Mutating a nanobody against a Paenibacillus DUF4279 domain-containing protein

The surface covered by the nanobody, a single antibody domain, was made of strands and neighboring loops of a DUF4279 domain-containing protein from Paenibacillus. It mixed aromatic and aliphatic side chains with charged ones and exposed backbone. All structures and binding effects described here were predicted by computation, and none was measured.

Target sequence: MSIRGNCALCFTDSQLNHSEISRILKLTPSTVIERGQVISEALKKKSDTSKWIYKEPILQGEEVSQTLTRLLERLDHEVINNVIRKSNNSCIAIYINSEMAQIGFELSNKAINLLSKFDLRLDIHILSFGLAED

Starting nanobody: QVQLVESGGGLVQAGGSLRLSCAASGSIPRILMMGWYRQAPGKQREVVATSISEGTTRYADSVKGRFTISRDNDKNTVDLQMNNLKPEDTADYYCRAAVQLLDNPRYDYWGQGTQVTVSS

Predicted complex (target, then binder):
Amino acid sequence: MSIRGNCALCFTDSQLNHSEISRILKLTPSTVIERGQVISEALKKKSDTSKWIYKEPILQGEEVSQTLTRLLERLDHEVINNVIRKSNNSCIAIYINSEMAQIGFELSNKAINLLSKFDLRLDIHILSFGLAED
Amino acid sequence: QVQLVESGGGLVQAGGSLRLSCAASGSIPRILMMGWYRQAPGKQREVVATSISEGTTRYADSVKGRFTISRDNDKNTVDLQMNNLKPEDTADYYCRAAVQLLDNPRYDYWGQGTQVTVSS
Repeated sequence: MSIRGNCALCFTDSQLNHSEISRILKLTPSTVIERGQVISEALKKKSDTSKWIYKEPILQGEEVSQTLTRLLERLDHEVINNVIRKSNNSCIAIYINSEMAQIGFELSNKAINLLSKFDLRLDIHILSFGLAED
Repeated sequence: QVQLVESGGGLVQAGGSLRLSCAASGSIPRILMMGWYRQAPGKQREVVATSISEGTTRYADSVKGRFTISRDNDKNTVDLQMNNLKPEDTADYYCRAAVQLLDNPRYDYWGQGTQVTVSS
């Protein structure tokens, strides 16, 4: 039984367009969403915001801190500050899901120290499918 | 708006079988999990069976070997075949779907429920 998901760098409603963000950070985004873009036909939802998202998947057998560290190590502190200051919201998001009702993961000292170098909020999103383990 | 519609509940004698079906309305971009949950009067809702997008199925210990979950990704349906039913299986059965949209928020949908009553 394992944790699945990703760690993501997300910029919302940036003054920079998504091509500029990609060029500045030297990263190819995983997802780009424009304001007004249809994000679900079934739900009839359009995005209220623009978003630039770069994701690192949690690999099989990998701890969340390893995934988070890998994401943070791709970032240049000086370069990313230009994007952060021009965006309404900037964050590192951890998205996890698990079959289990009780979900635990660790944040290593290395991952915490790396994260502290960036002016980024950490958002954690957990979706449990509720299987009990005794 | 995603709606989950359950069917197949009813009254059955102990030892009997029922097949529950759940259909999700519309086209859903990504379903992480579909599953069946149940709630007996005065008890908390509990997981019965789950099917995640990678094909893994899980069952509560109380139903292993008797219940089988099956998922049709083309039709966005999930069925629960319930064999050798026991009075303790009496409950409202609920379908659940957990979905992920392009902007990475997650939505968690529940059906209205279908009653299963197993008589002695």

Residues are numbered sequentially along each chain, without an antibody numbering scheme. Initially, the nanobody's CDR3 loop lay across the target's Ile33, Leu43, Lys45, Lys51, Tyr95 and Leu127. CDR2 met the target's Arg4 and Glu99, while CDR1 and the framework met the loop around its Phe129. Every mutation was in the nanobody, and each variant was made from and compared with the running best, at first the starting design.

The CDR1 mutation p.Leu32Pro was predicted to weaken binding. Leu32 had only grazed the target's Asn97, and the variant could not be placed reliably on the target. Proline restricts the backbone and lacks an amide hydrogen, so it may have disturbed the loop beside Met33, which rested on the target's Phe129.

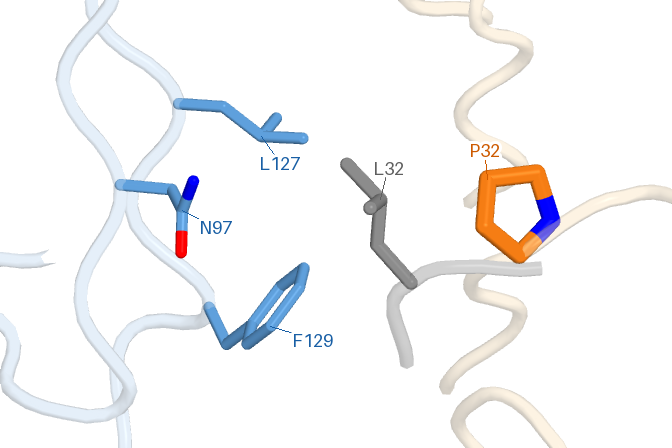
The p.Leu32Pro site near target Asn97, Leu127 and Phe129, with the old side chain gray, the new one orange and target residues blue. Throughout, dashed lines are the polar contacts of just the one model drawn; the discussion ignores those that don't recur across predictions.

In CDR3, p.Leu101Tyr scored below the running best. Leu101 had nestled against the target's Leu43 and Lys45, whose long hydrocarbon stem can accommodate a nonpolar partner. No dependable complex emerged with tyrosine, whose larger, flat ring perhaps fitted this spot less well.

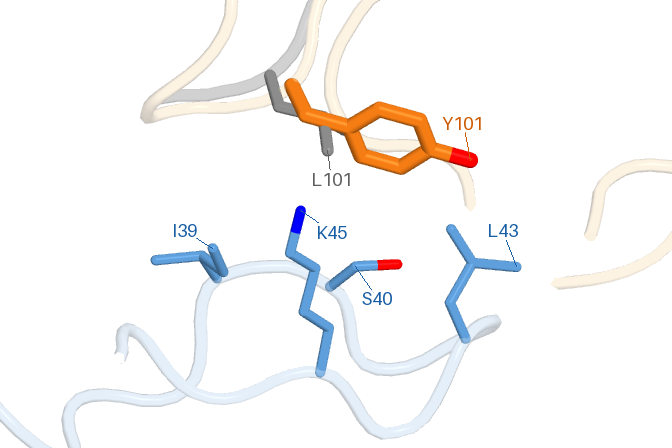
The p.Leu101Tyr site with target Ile39, Ser40, Leu43 and Lys45.

Together, p.Arg58Lys in CDR2 and p.Tyr107Asn in CDR3 were predicted to weaken binding. Arg58 had lain against the target's Glu99 and Leu131, while Tyr107 had touched its Leu43 and hydrogen-bonded to its Lys45. Both replacements were shorter, but the variant's placement was uncertain and neither could be singled out.

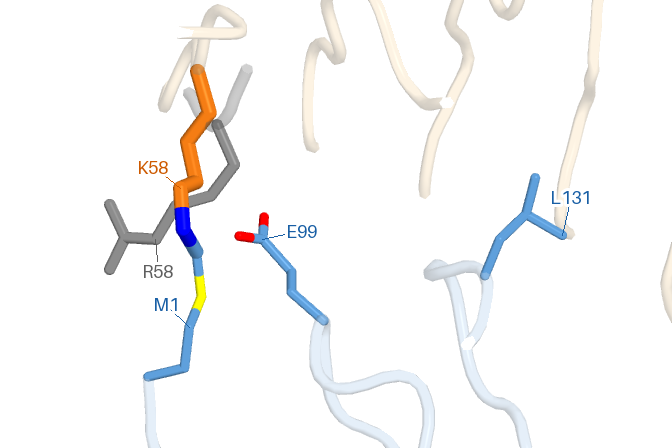
The p.Arg58Lys site with target Met1, Glu99 and Leu131.

The pairing of p.Ile28Arg in CDR1 with p.Thr56His in CDR2 scored below the running best. The original residues had merely brushed the target's Ala42 and Arg4, respectively. The variant had no trustworthy binding arrangement, and such marginal contacts did not explain the loss.

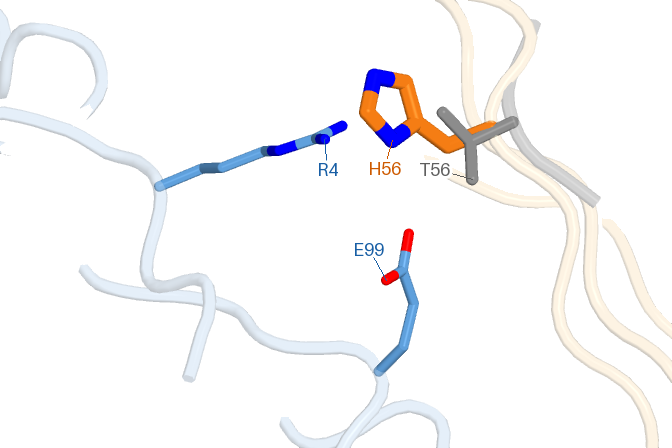
The p.Thr56His site with target Arg4 and Glu99.

Combining p.Ile52Trp and p.Arg58Ser in CDR2 was predicted to weaken binding. Ile52 had sat against the target's Arg4 and Glu99, with Arg58 also reaching Glu99. Tryptophan added bulk and serine removed a positive charge near an acid. Either could have mattered, but the modelled complex was too uncertain to tell.

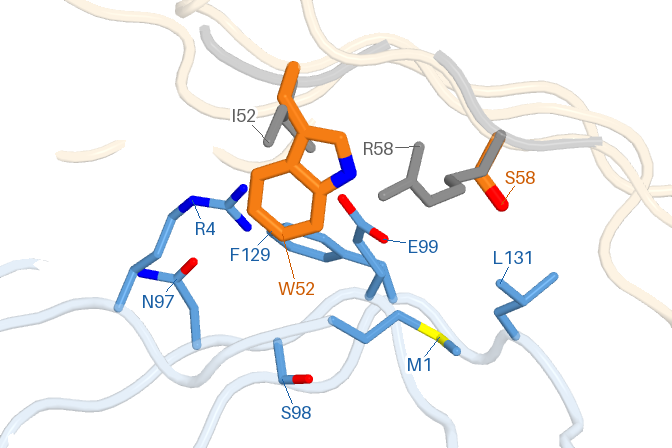
The p.Ile52Trp and p.Arg58Ser variant laid onto the earlier design's pose, with target Arg4, Glu99, Phe129 and Leu131.

On its own, p.Arg58Lys scored below the running best. The model no longer settled on a reliable position for the nanobody. Because lysine kept the charge, the result suggested that arginine's longer reach or broad guanidinium group mattered beside the target's Glu99 and Leu131.

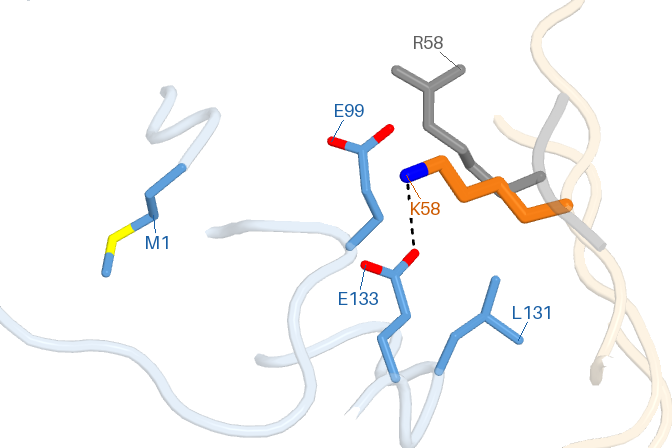
The p.Arg58Lys site with target Glu99, Leu131 and Glu133.

The CDR3 mutation p.Leu102Gly was predicted to weaken binding. Leu102 had made glancing contact with the target's Thr31, Ile33, Gln37 and Ile39, and the variant's docking was unresolved. Glycine may have sacrificed that light nonpolar cover or made the loop too flexible.

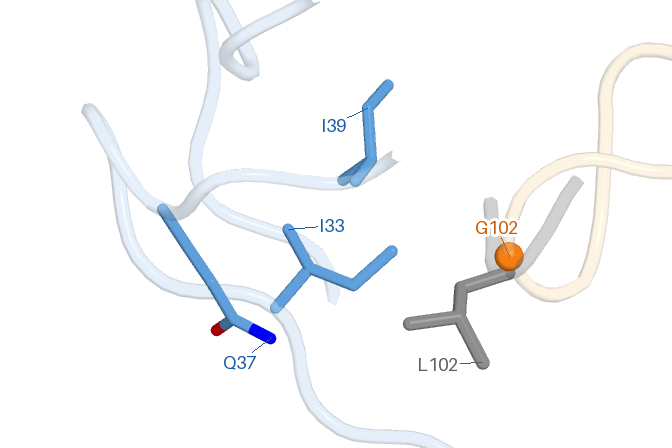
The p.Leu102Gly variant laid onto the earlier design's pose, with target Ile33, Gln37 and Ile39.

In CDR2, p.Ser53Asp was predicted to strengthen binding. Ser53 had lacked a consistent partner, whereas Asp53 formed a salt bridge with the target's Arg4. An unused position had gained a charge complementary to its neighbor, the likely source of the improvement. This variant became the running best.

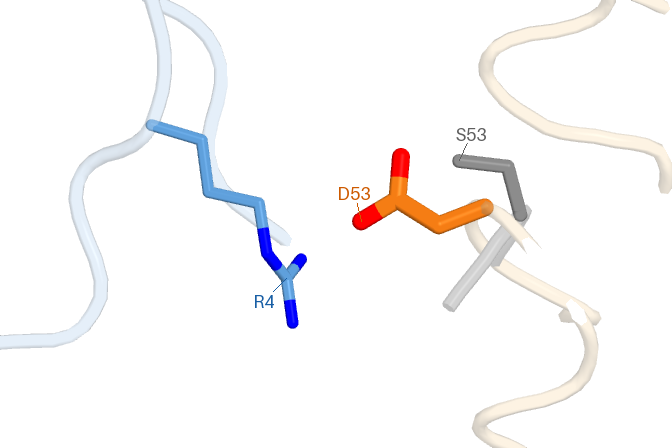
The p.Ser53Asp site with target Arg4.

Adding p.Glu54Arg in CDR2 and p.Arg106Phe in CDR3 gave a variant that scored above the running best. Position 54 had no lasting contact before or after. Arg106 had leaned on the target's Tyr95, while Phe106 also reached Ile96 and Leu127, a hydrophobic patch suited to an aromatic ring. Elsewhere, nanobody Val47 left the target's Gly130 and Leu131, Tyr37 and Arg45 met its Ala132, and Arg96 hydrogen-bonded to its Leu131 backbone. This variant could not apportion the gain, and both mutations were carried forward.

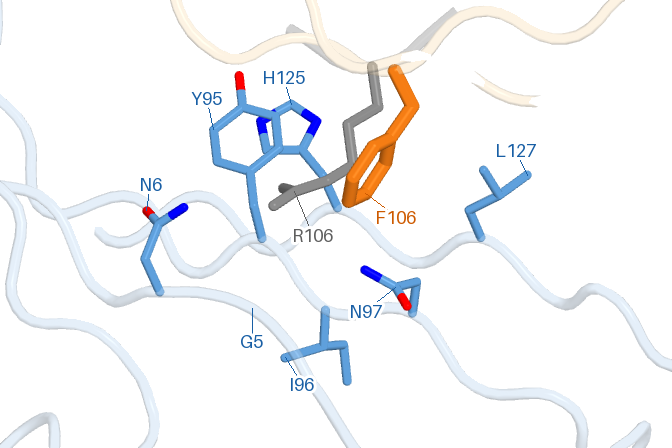
The p.Arg106Phe site with target Tyr95, Ile96, His125 and Leu127.

The mutation p.Arg58Thr scored below this new running best, in which Arg58 formed a salt bridge with the target's Glu99. Short, neutral threonine scarcely reached that residue, and the framework contacts moved from the target's Ala132 to Leu131. Loss of the charge pair was a plausible cause.

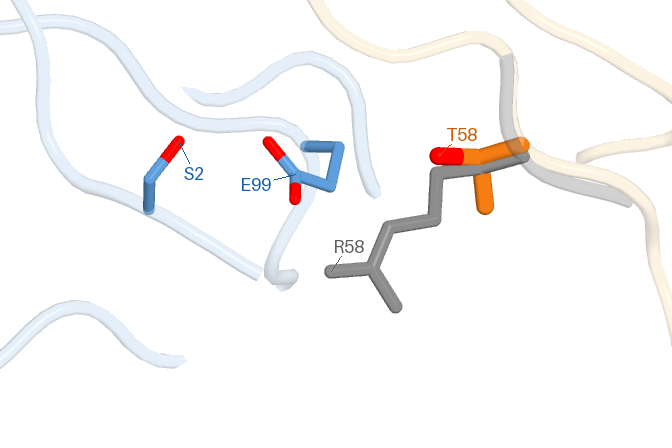
The p.Arg58Thr site with target Ser2 and Glu99.

The CDR3 pair p.Leu101Asp and p.Asn104Leu was predicted to weaken binding greatly. Position 101 gave up the target's Leu43 and Lys45 for a hydrogen bond to Ser40. Asn104 had hydrogen-bonded to the target's Asn6 and Lys55 and touched Tyr95, whereas Leu104 lay against Ile39 and Lys51. A nonpolar contact and a polar anchor had thus been lost together, and their separate costs were unknown.

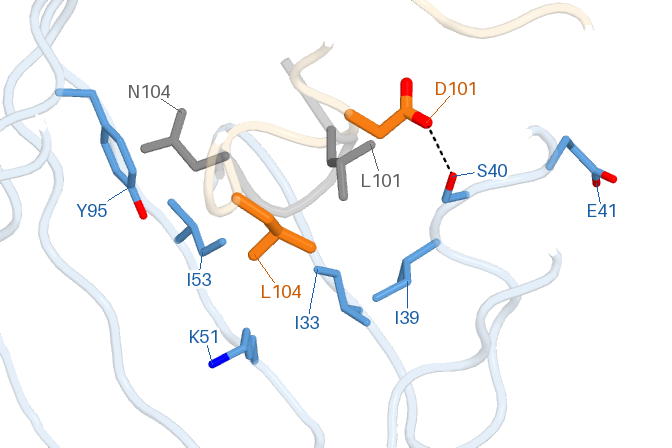
The p.Leu101Asp and p.Asn104Leu sites with target Ile39, Ser40, Lys51 and Tyr95.

A variant carrying p.Ile52Ala and p.Phe106Pro scored far below the running best. Ile52 had been in contact with the target's Arg4, Glu99 and Phe129, and Phe106 with its Tyr95, Ile96 and Leu127. No credible pose was obtained. Both mutations removed hydrophobic bulk, and proline may also have distorted CDR3.

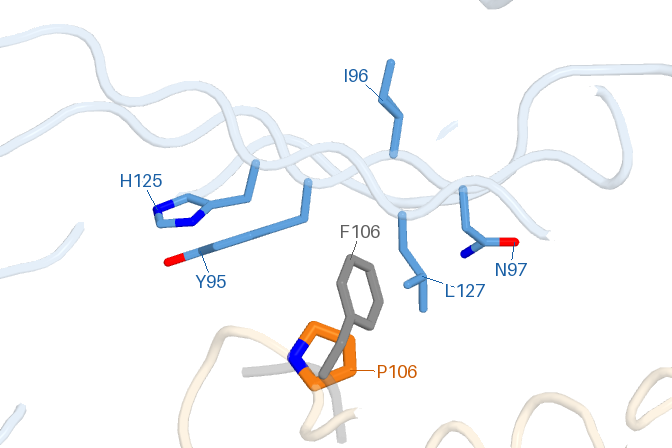
The p.Phe106Pro site with target Tyr95, Ile96 and Leu127.

The reversion p.Phe106Arg was predicted to weaken binding sharply. Arginine kept contact with the target's Tyr95 but lost Ile96 and Leu127, and nanobody Ile52 slipped away from the target's Arg4. Since Arg54 was still present, this comparison isolated the value of Phe106, probably as a cover for the hydrophobic patch.

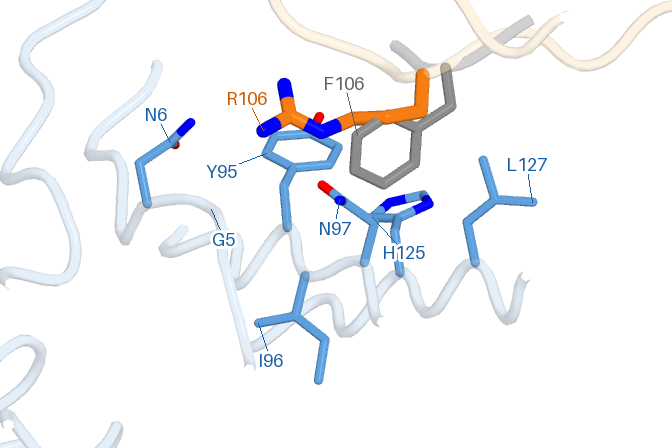
The p.Phe106Arg site with target Tyr95, Ile96, His125 and Leu127.

Introduced into the current running best, p.Leu101Tyr scored far below it. Tyrosine touched the target's Ser40 and Leu43 but no longer Lys45, and nanobody Tyr109 lost its contact with Leu43. A hydrogen bond from Tyr107 to the target's Lys45 and a contact between Asp108 and the target's Leu127 did not compensate. In both backgrounds, leucine appeared to be the better fit.

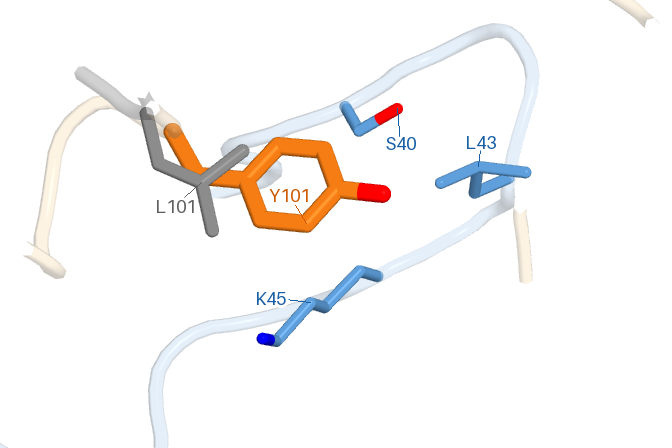
The p.Leu101Tyr site with target Ser40, Leu43 and Lys45.

The neighboring CDR3 mutation p.Gln100Thr was predicted to weaken binding. Gln100 had skimmed the target's Asn6 and Tyr95, while threonine held no regular contact. Nanobody Val47 regained the target's Gly130 and Leu131 as the Ala132 contacts and the hydrogen bond to Leu131 disappeared. These changes offered no clear explanation.

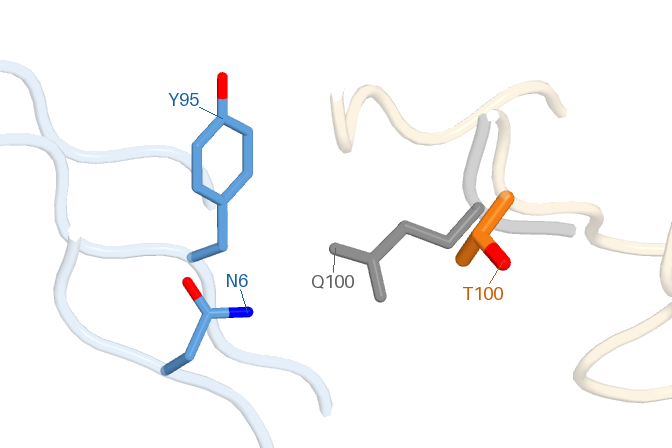
The p.Gln100Thr site with target Asn6 and Tyr95.

With p.Arg58Leu, the nanobody scored below the running best. Leucine still lay against the target's Glu99 but could not form the salt bridge, and Ile52 lost touch with the same glutamate. Taken with the lysine and threonine variants, this suggested that the site needed arginine's charge and shape together.

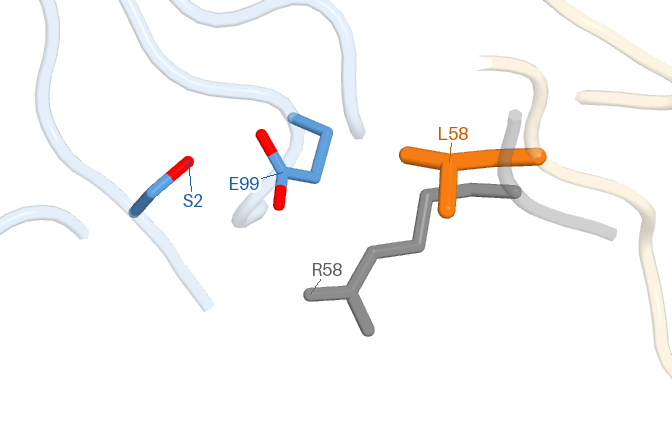
The p.Arg58Leu site with target Ser2 and Glu99.

In CDR3, p.Pro105Arg was predicted to strengthen binding. Pro105 had hardly met the target's Tyr95, and Arg105 sat near the target's Lys51, a like charge that would ordinarily repel it. The local contacts therefore did not explain the gain, although removing proline may have relaxed the loop. Nanobody Tyr37 also settled against the target's Phe129, and Val47 returned to Gly130 and Leu131, while the Ala132 contacts and the hydrogen bond to Leu131 were lost. The mutation was kept.

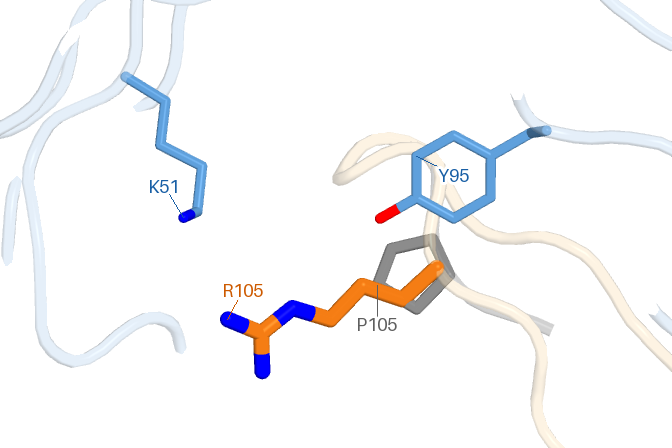
The p.Pro105Arg site with target Lys51 and Tyr95.

This last variant was the best overall. It carried p.Ser53Asp, p.Glu54Arg, p.Pro105Arg and p.Arg106Phe, scored far above the starting design and had a confidently predicted interface.

Final nanobody: QVQLVESGGGLVQAGGSLRLSCAASGSIPRILMMGWYRQAPGKQREVVATSIDRGTTRYADSVKGRFTISRDNDKNTVDLQMNNLKPEDTADYYCRAAVQLLDNRFYDYWGQGTQVTVSS

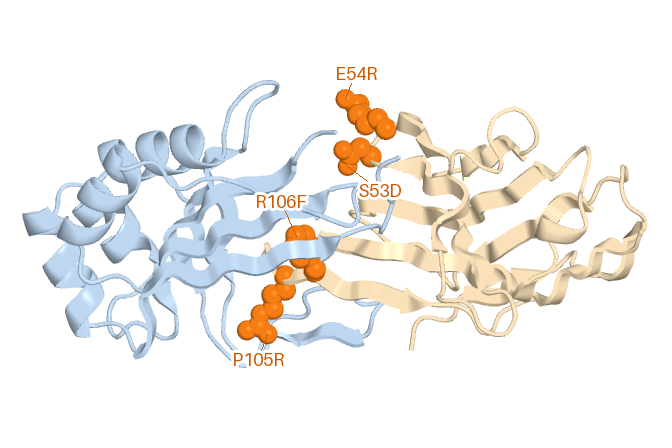
The whole final complex, with the target pale blue, the nanobody pale orange and side chains that differ from the start as orange spheres.

The predictions favored a binder that joined hydrophobic cover with well-placed polar groups. In CDR3, that meant the aromatic ring of Phe106 over the target's Tyr95, Ile96, His125 and Leu127, and the aliphatic Leu101 against its Ile39, Ser40, Leu43 and Lys45. In CDR2, it meant an acid at position 53 for the target's Arg4 and specifically arginine at 58 for its Glu99. Nanobody Ile52 and the hydrogen-bonding Asn104 also belonged to the interface, though neither was changed alone. Met33, Tyr37, Val47 and Arg96, never mutated, held the target's stretch from Ser128 to Leu131 through nonpolar contacts and hydrogen bonds to its backbone.

The predictions disfavored arginine at nanobody position 106, tyrosine at 101, and lysine, threonine or leucine at 58. They also argued against proline at 32, threonine at 100 and glycine at 102, where the original contacts had looked minor. Arginine was preferred to proline at 105 for reasons that remained unclear, so it offered no general case for placing positive charge beside this target's lysines.